The target was a bacterial carboxymuconolactone decarboxylase family protein.

Target sequence: MIPKRYQQMHQQHPELMQAYEAFGKAAKEAGPLSPREVALVKLAISLGSGLEGAAHSHCRKALEAGCTPDDLRHVALVSAPTIGFPTMMRARSWVEDVIAKASPADPA

Starting nanobody (VHH), numbered sequentially along the chain: QVQLVESGGGLVQAGGSLRLACIASGRELENYFMAWFRQAPGKEREFVAAIGSEIKITYYGESVKGRFTISRDNAKNTVYLQMNRLKPEDTAVYFCAAIWLGAADRGSPSAVNFWGQGTQVTVSS

Predicted complex (target, then binder):
């Protein structure tokens, strides 16, 4: 539930959080990468940084930006030569946490 | 297990405004777009608007773009549809919907995972 702590920061420090979000927007708009490409880059950084909650959040952001589940899986796989196979398997598990739990069939 | 409950519908004169709300319960919807569809009598359900969970990216149907605004409050598990400059052709039952963020055909009724019961909006001339 990382978004709850983020919402608390907005309540307690609104000016700081407005500036933080403006910084993120400016970085996203500073060059030619598409929203999809930006989302994949940010996911890759979070997977390599080893923060599970951030990785989950960036998976959701990437899906919102139009990335597919296969895009997310590929980001994890392509990381293996760079971060090592065991570390990639951990990163892959975080991607699958979001994709598998959110699969479209919830037959109620 | 997910329940979506709409409110705010009613009768309004052309040119007027209404604000719909949809409260979600039963599970976390962080992995879903929240959306509004509408269905006029004798017609198929039509996409109106959608909003994501994290970035809150928005999408609008062409017939409502510029007049309707969707917003989302994750703390309250609520999505809103502000409808301005209403026209008689906006008369319909409005349905709240949840659509998985990874769905391929996100503007189609067939992509919807959970539907609300609907709320009637009637715009008189």
């Amino acid at each position: 539930m990382i978004p709850k702590r983020y919402q608390q920061m907005h309540q307690q420090h609104p000016e700081l959080m407005q500036a933080y979000e403006a910084f993120g927007k400016a970085a996203k708009e500073a060059g030619p990468l598409s929203p999809r490409e930006v989302a994949l880059v940010k996911l890759a950084i979070s997977l390599g940084s080893g923060l599970e909650g951030a990785a989950h959040s960036h998976c959701r952001k990437a899906l919102e930006a139009g990335c597919t589940p296969d895009d997310l899986r590929h980001v994890a796989l392509v990381s293996a030569p760079t971060i090592g196979f065991p570390t990639m398997m951990r990163a892959r598990s975080w991607v699958e946490d979001v994709i598998a739990k959110a699969s479209p069939a919830d037959p109620a | 297990q997910v329940q979506l409950v709409e409110s705010g519908g009613g009768l309004v004169q052309a040119g007027g405004s209404l604000r719909l709300a949809c409260i979600a319960s039963g599970r976390e919807l962080e992995n879903y777009f929240m959306a509004w569809f509408r269905q006029a009598p004798g017609k198929e359900r039509e996409f109106v608007a959608a909003i994501g969970s994290e970035i809150k990216i928005t999408y609008y149907g062409e017939s409502v773009k510029g007049r309707f605004t969707i917003s989302r409050d994750n703390a309250k598990n609520t999505v809103y549809l502000q409808m301005n400059r209403l026209k008689p052709e906006d008369t319909a039952v409005y349905f709240c919907a949840a659509i998985w963020l990874g769905a391929a055909d996100r503007g189609s009724p067939s992509a919807v995972n959970f539907w609300g019961q609907g709320t009637q909006v009637t715009v008189s001339s």

All structures and binding effects described here were predicted by computation, and none were measured.

## Round 1: S53R and R106Y

Binder S53 in CDR2, hydrogen-bonded to target E64, became arginine, and R106 in CDR3, bonded to the backbone of target L63, became tyrosine. The pair was predicted to be deleterious, so the starting design remained the parent sequence. No reliable binding pose emerged. Arginine may have crowded E64, although neither substitution was tested alone.

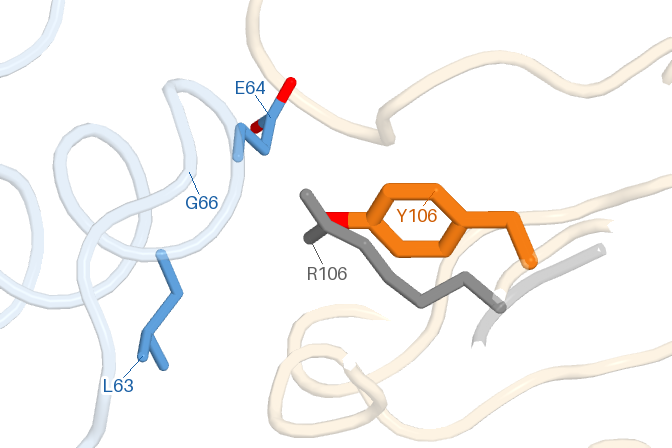
R106Y overlaid on the parent pose, with the old side chain gray, the new one orange, and target L63, E64 and G66 blue. Throughout, dashed lines are the polar contacts of just the one model drawn; only those that persist from model to model count as bonds in the text.

## Round 2: G52S and E54A

In CDR2, G52 grazed target E64, while E54 formed a salt bridge with target R60, lay against K61 and hydrogen-bonded to S57 and E64. Substituting serine and alanine, respectively, was predicted to be deleterious and left the pose uncertain. Losing the carboxylate and crowding position 52 were both plausible causes.

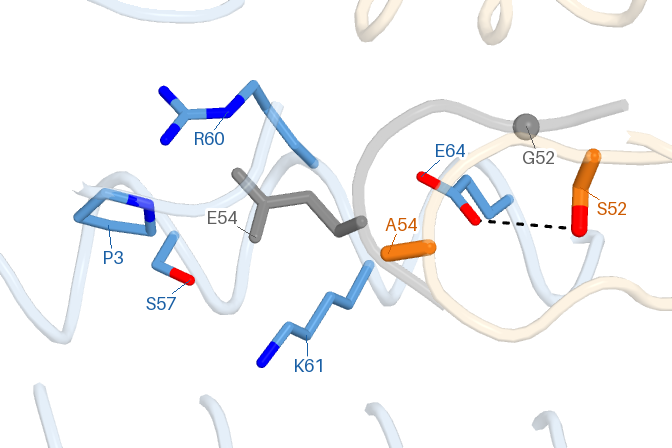
G52S and E54A with target S57, R60, K61 and E64.

## Round 3: I55Y

Tyrosine replaced CDR2 residue I55, which rested against target K61 and E64 and made a backbone hydrogen bond to E64. The substitution was predicted to be neutral and was not retained. Tyrosine preserved these contacts, suggesting room for a ring, although binder W100 lost contact with target S103.

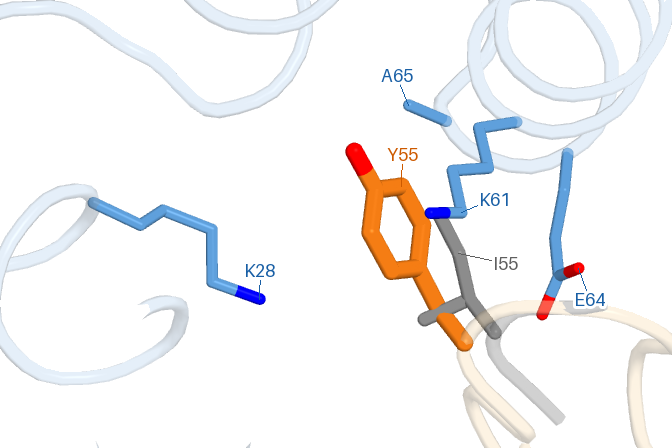
I55Y with target K61, E64 and A65.

## Round 4: I57T and A104R

Binder I57 in CDR2, which touched target E64, became threonine, and A104 in CDR3, which had no persistent target contact, became arginine. The combination was predicted to be beneficial, and both substitutions entered the parent sequence. T57 made a backbone hydrogen bond to E64, while R104 found no steady partner. A small polar residue may have suited the glutamate's surroundings, but the two contributions were not separated.

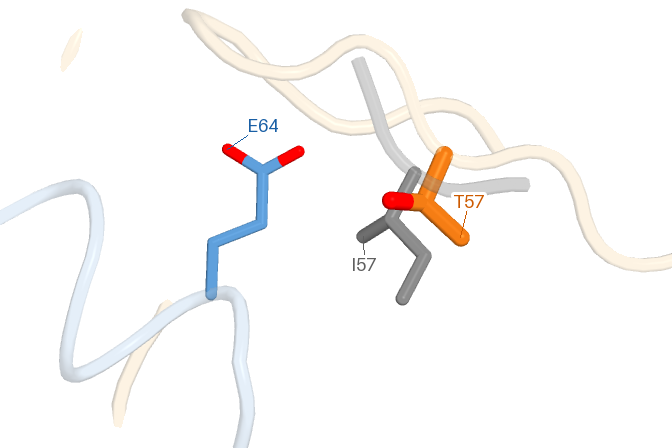
I57T with target E64.

## Round 5: I55L and G102R

Leucine replaced I55, which lay against target K61 and E64, and arginine replaced CDR3 residue G102, which brushed target L63. The predicted effect was deleterious, and the binder could not be placed reliably. Because position 55 had tolerated tyrosine, added bulk at 102 seemed the likelier cause.

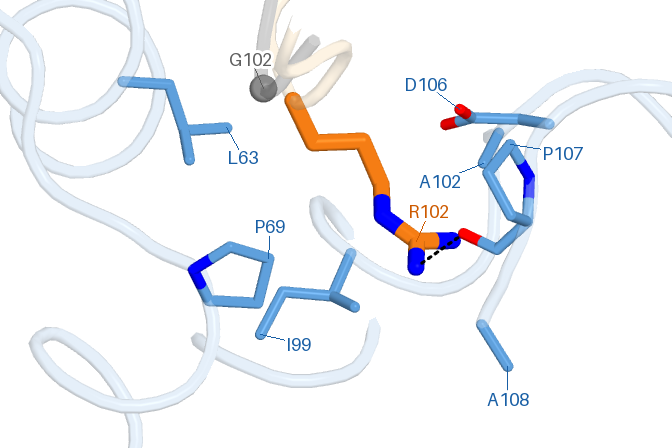
G102R with target L63, P69, I99 and A102.

## Round 6: I55Q and G102E

The same binder residues, I55 beside target K61 and E64 and G102 near target L63, became glutamine and glutamate. This pair was predicted to be strongly deleterious, with no dependable pose. A charge near the hydrophobic leucine may have been costly, as may reduced nonpolar packing at position 55.

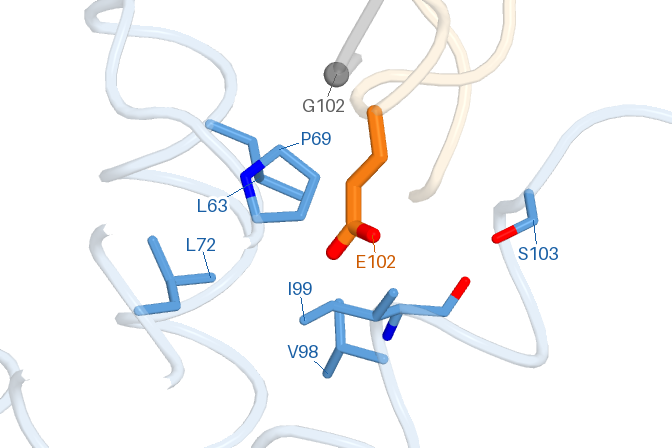
G102E overlaid on the parent pose, with target L63, P69, V98 and I99.

## Round 7: G52P

Proline was substituted for binder G52, which made only marginal contact with target E64. The change was predicted to be deleterious, and the complex was poorly defined. The rigid ring may have distorted the adjoining CDR2 backbone, which hydrogen-bonded to E64.

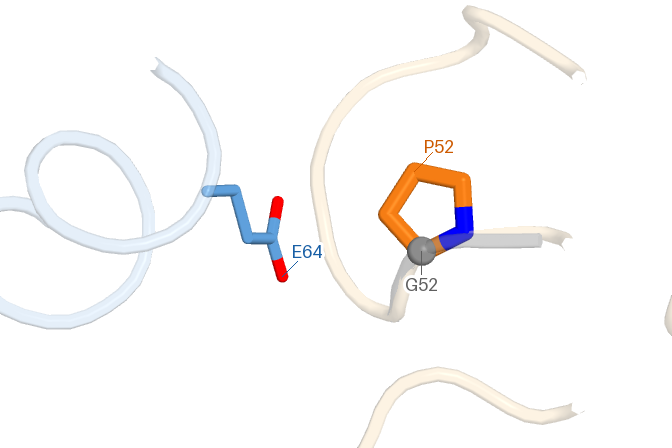
G52P with target E64.

## Round 8: F33A and G102I

F33 in CDR1, packed against target E64, was shortened to alanine, and G102, at the edge of target L63, became isoleucine. Together they were predicted to be strongly deleterious. No credible pose remained, possibly because of the missing ring, the branched side chain in CDR3, or both.

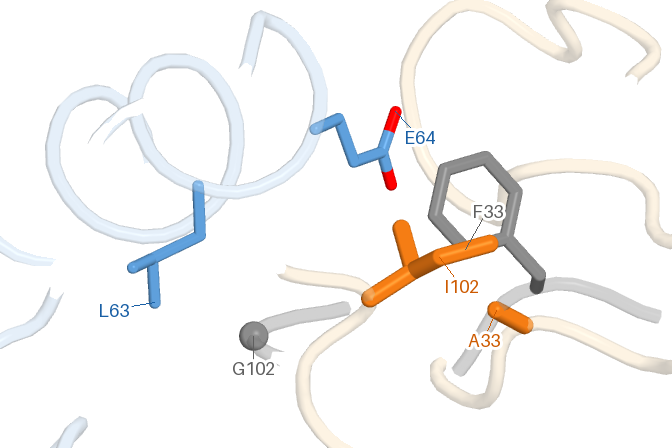
F33A and G102I with target L63 and E64.

## Round 9: E54R

Arginine reversed the charge of binder E54, which paired with target R60 and also contacted S57, K61 and E64. This single substitution was predicted to be strongly deleterious and gave no reliable pose. It probably exchanged a salt bridge for repulsion from the positively charged R60 and K61.

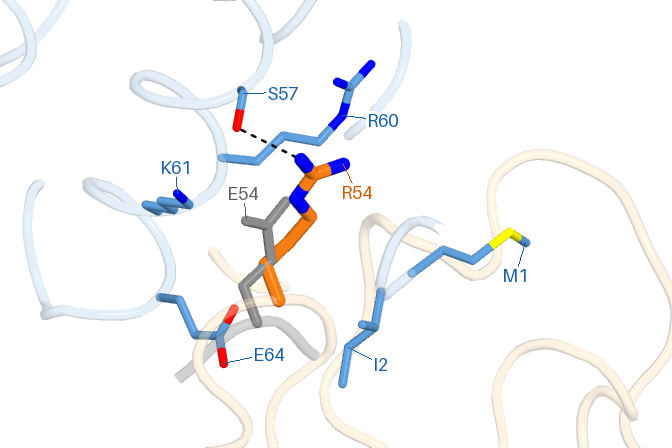
E54R with target S57, R60, K61 and E64.

## Round 10: N31Y

N31 in CDR1, which touched target A102, became tyrosine. The substitution was predicted to be beneficial and joined the parent sequence. Y31 kept that contact, extended across target R60, V98 and K101, and hydrogen-bonded to R60. The ring probably covered nonpolar surface beyond the reach of asparagine, including the hydrocarbon stems of arginine and lysine.

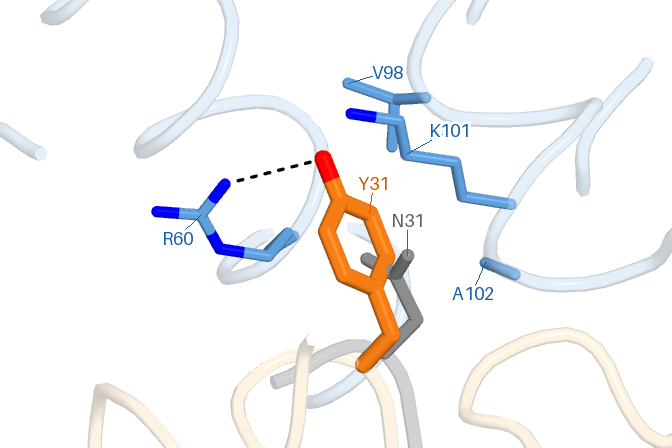
N31Y with target R60, V98, K101 and A102.

## Round 11: R106H

Histidine replaced binder R106, which hydrogen-bonded to the backbone of target L63. The predicted effect was neutral, and the parent sequence kept arginine. H106 made no lasting target contact, suggesting that the bond contributed little and, indirectly, that S53R was the greater liability in round 1.

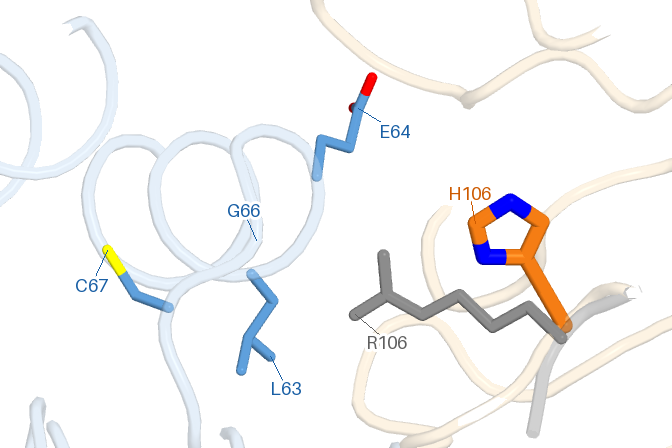
R106H with target L63, E64, G66 and C67.

## Round 12: Y31F and I55Y

Binder Y31, which hydrogen-bonded to target R60 and touched V98, K101 and A102, became phenylalanine, while I55, against target K61 and E64, became tyrosine. The pair was predicted to be deleterious. F31 lost the R60 hydrogen bond and the A102 contact, whereas Y55 kept its position's contacts. Elsewhere, binder E54 lost its bond to target S57, and binder T57 gained one to E64. The earlier neutrality of I55Y pointed tentatively to the missing hydroxyl at position 31.

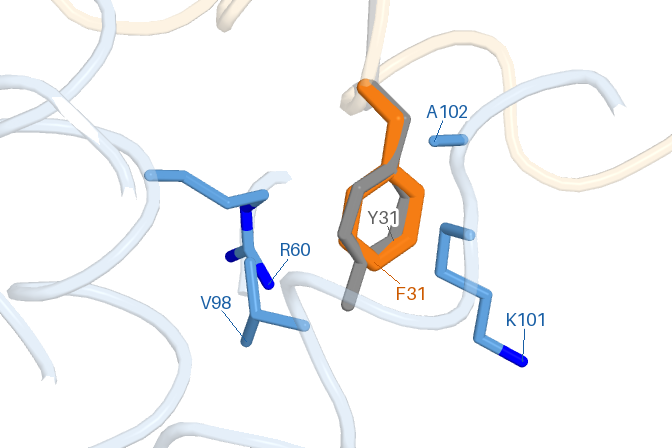
Y31F with target R60, V98, K101 and A102.

## Round 13: I55R and G102I

Arginine replaced I55 beside target K61 and E64, and isoleucine replaced G102, which had no consistent target contact in this parent sequence. The variant was predicted to be deleterious. R55 preserved the old contacts and I102 added packing against target L63, A102 and S103, so the contacts did not explain the result.

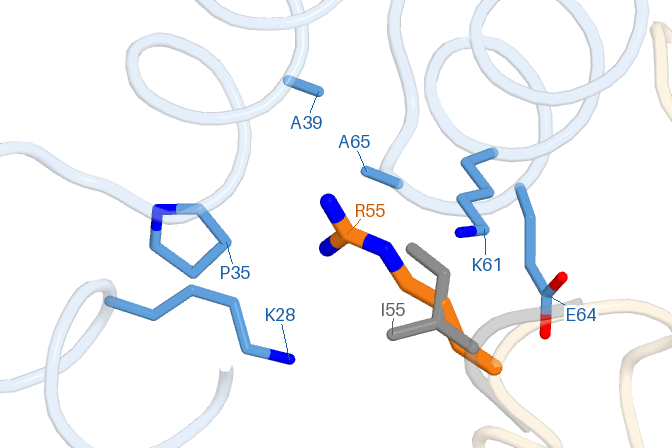
I55R with target K28, K61, E64 and A65.

## Round 14: E30Y and W100Y

Tyrosines replaced E30 in CDR1, which touched target R60, and W100 in CDR3, which lay on target A102 and P104. The substitutions were jointly predicted to be strongly beneficial and were carried forward.

Y30 reached target P3 as well as R60, and Y100 kept the tryptophan's contacts. Binder L101 gained a backbone-to-backbone hydrogen bond with target A102, and G102 also showed one in the new parent sequence. Binder E28 and E54 stopped packing against target K101 and R60, respectively. The smaller ring at 100 may have let CDR3 settle closer, and Y30 may have added useful packing, but neither was tested alone.

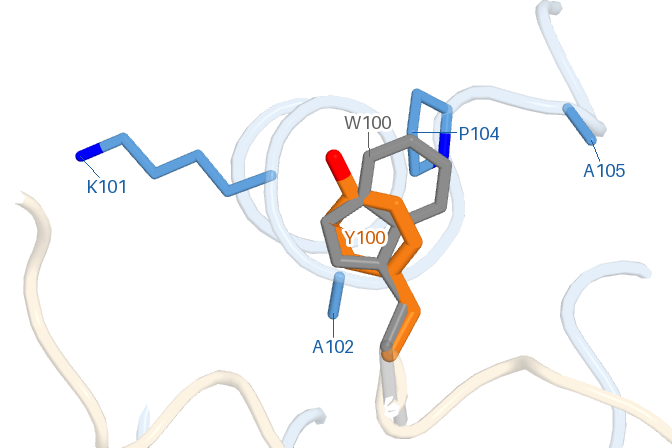
W100Y with target K101, A102, P104 and A105.

## Round 15: G102P

Binder G102, now hydrogen-bonded to the backbone of target A102, became proline. The substitution was predicted to be strongly deleterious, leaving no well-defined pose. Proline lacks an amide hydrogen and restricts backbone angles, so it probably disrupted the loop's fit against A102.

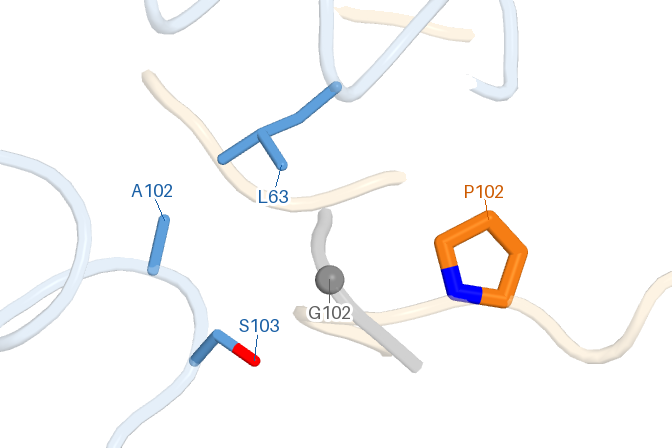
G102P overlaid on the parent pose, with target L63, A102 and S103.

## Round 16: Y31E

Glutamate replaced binder Y31, which spanned target R60, V98, K101 and A102. A strongly deleterious effect was predicted. E31 contacted only K101, forming a salt bridge. Binder Y100 lost target P104, and binder L101 and G102 lost their backbone bonds to target A102, although binder Y59 gained a bond to the target E64 backbone. The new charge pair apparently could not replace broad aromatic packing, which may also have supported CDR3.

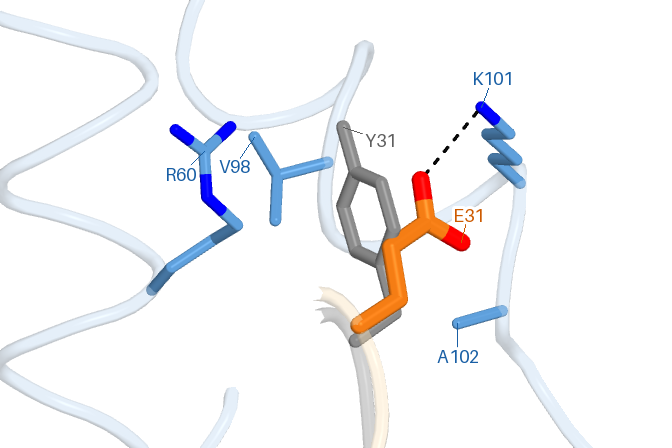
Y31E with target R60, V98, K101 and A102.

## Round 17: G52N and G102D

Binder G52, in glancing contact with target E64, became asparagine, and G102, backbone-bonded to target A102, became aspartate. The combination was predicted to be strongly deleterious, and no trustworthy pose was obtained. Either loop may have depended on glycine's small size or conformational freedom.

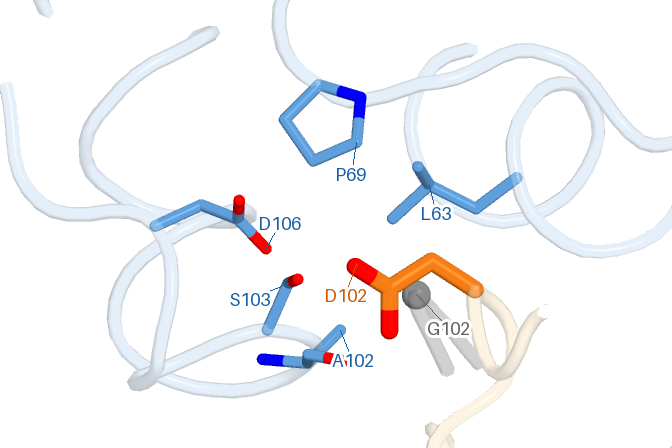
G102D overlaid on the parent pose, with target L63, P69, A102 and S103.

## Round 18: F33H

Histidine took the place of binder F33, which rested on target E64. The substitution was predicted to be deleterious. H33 still touched E64, so the contacts offered no explanation, though a smaller, more polar ring may have packed less well.

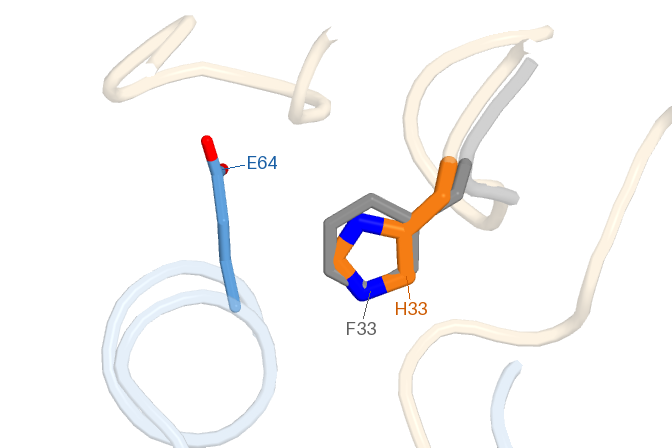
F33H with target E64.

## Round 19: G102R

Arginine alone replaced binder G102, the backbone partner of target A102. It was predicted to be strongly deleterious. R102 kept that bond and reached target P69 and S103, and binder Y31 regained a hydrogen bond to target R60, but binder L101 lost its backbone bond to A102. The long side chain may have displaced the loop at a cost that outweighed the added contacts.

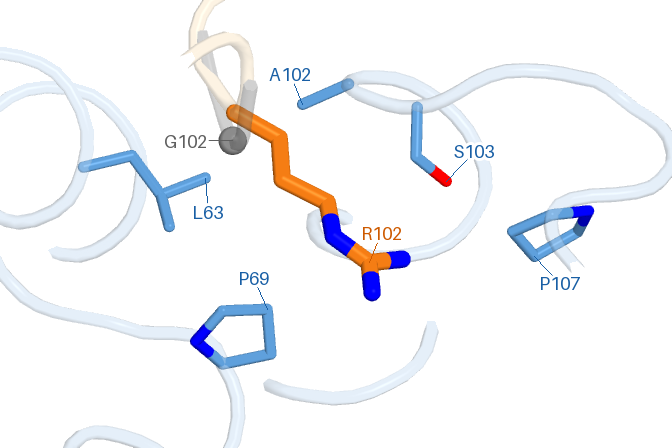
G102R with target L63, P69, A102 and S103.

## Final design and target preferences

The best design came from round 14 and carried E30Y, N31Y, I57T, W100Y and A104R. Relative to the start, this set was predicted to be strongly beneficial, and its interface was modelled with confidence.

Final sequence: QVQLVESGGGLVQAGGSLRLACIASGRELYYYFMAWFRQAPGKEREFVAAIGSEIKTTYYGESVKGRFTISRDNAKNTVYLQMNRLKPEDTAVYFCAAIYLGARDRGSPSAVNFWGQGTQVTVSS

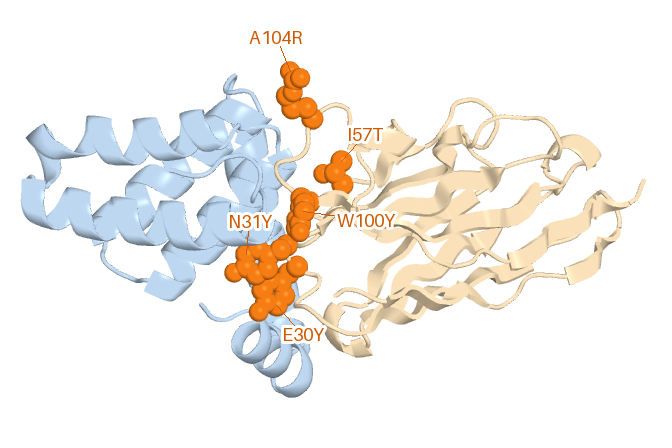
The final complex, with the target pale blue, the binder pale orange and side chains that differ from the start as orange spheres.

The modelled interface centred on the target helix bearing R60, K61, L63 and E64. Binder residues 53 to 56 made backbone hydrogen bonds to E64, while binder F33 and L101 packed against the helix. Here the predictions favored glutamate at 54 opposite the basic residues, phenylalanine at 33, glycine at 52 and, less certainly, serine at 53.

Toward target V98 to P104, they favored tyrosine at binder position 31 and glycine at 102, with the CDR3 backbone bonded to target A102. Tyrosines at 30 and 100 were supported only as a pair, as were T57 and R104, neither of which held a steady contact in the final model. Position 55 tolerated tyrosine, and 106 tolerated histidine.

The predictions disfavored a positive charge at 54, glutamate at 31, proline at 52 and every variant that replaced G102, even those that added contacts.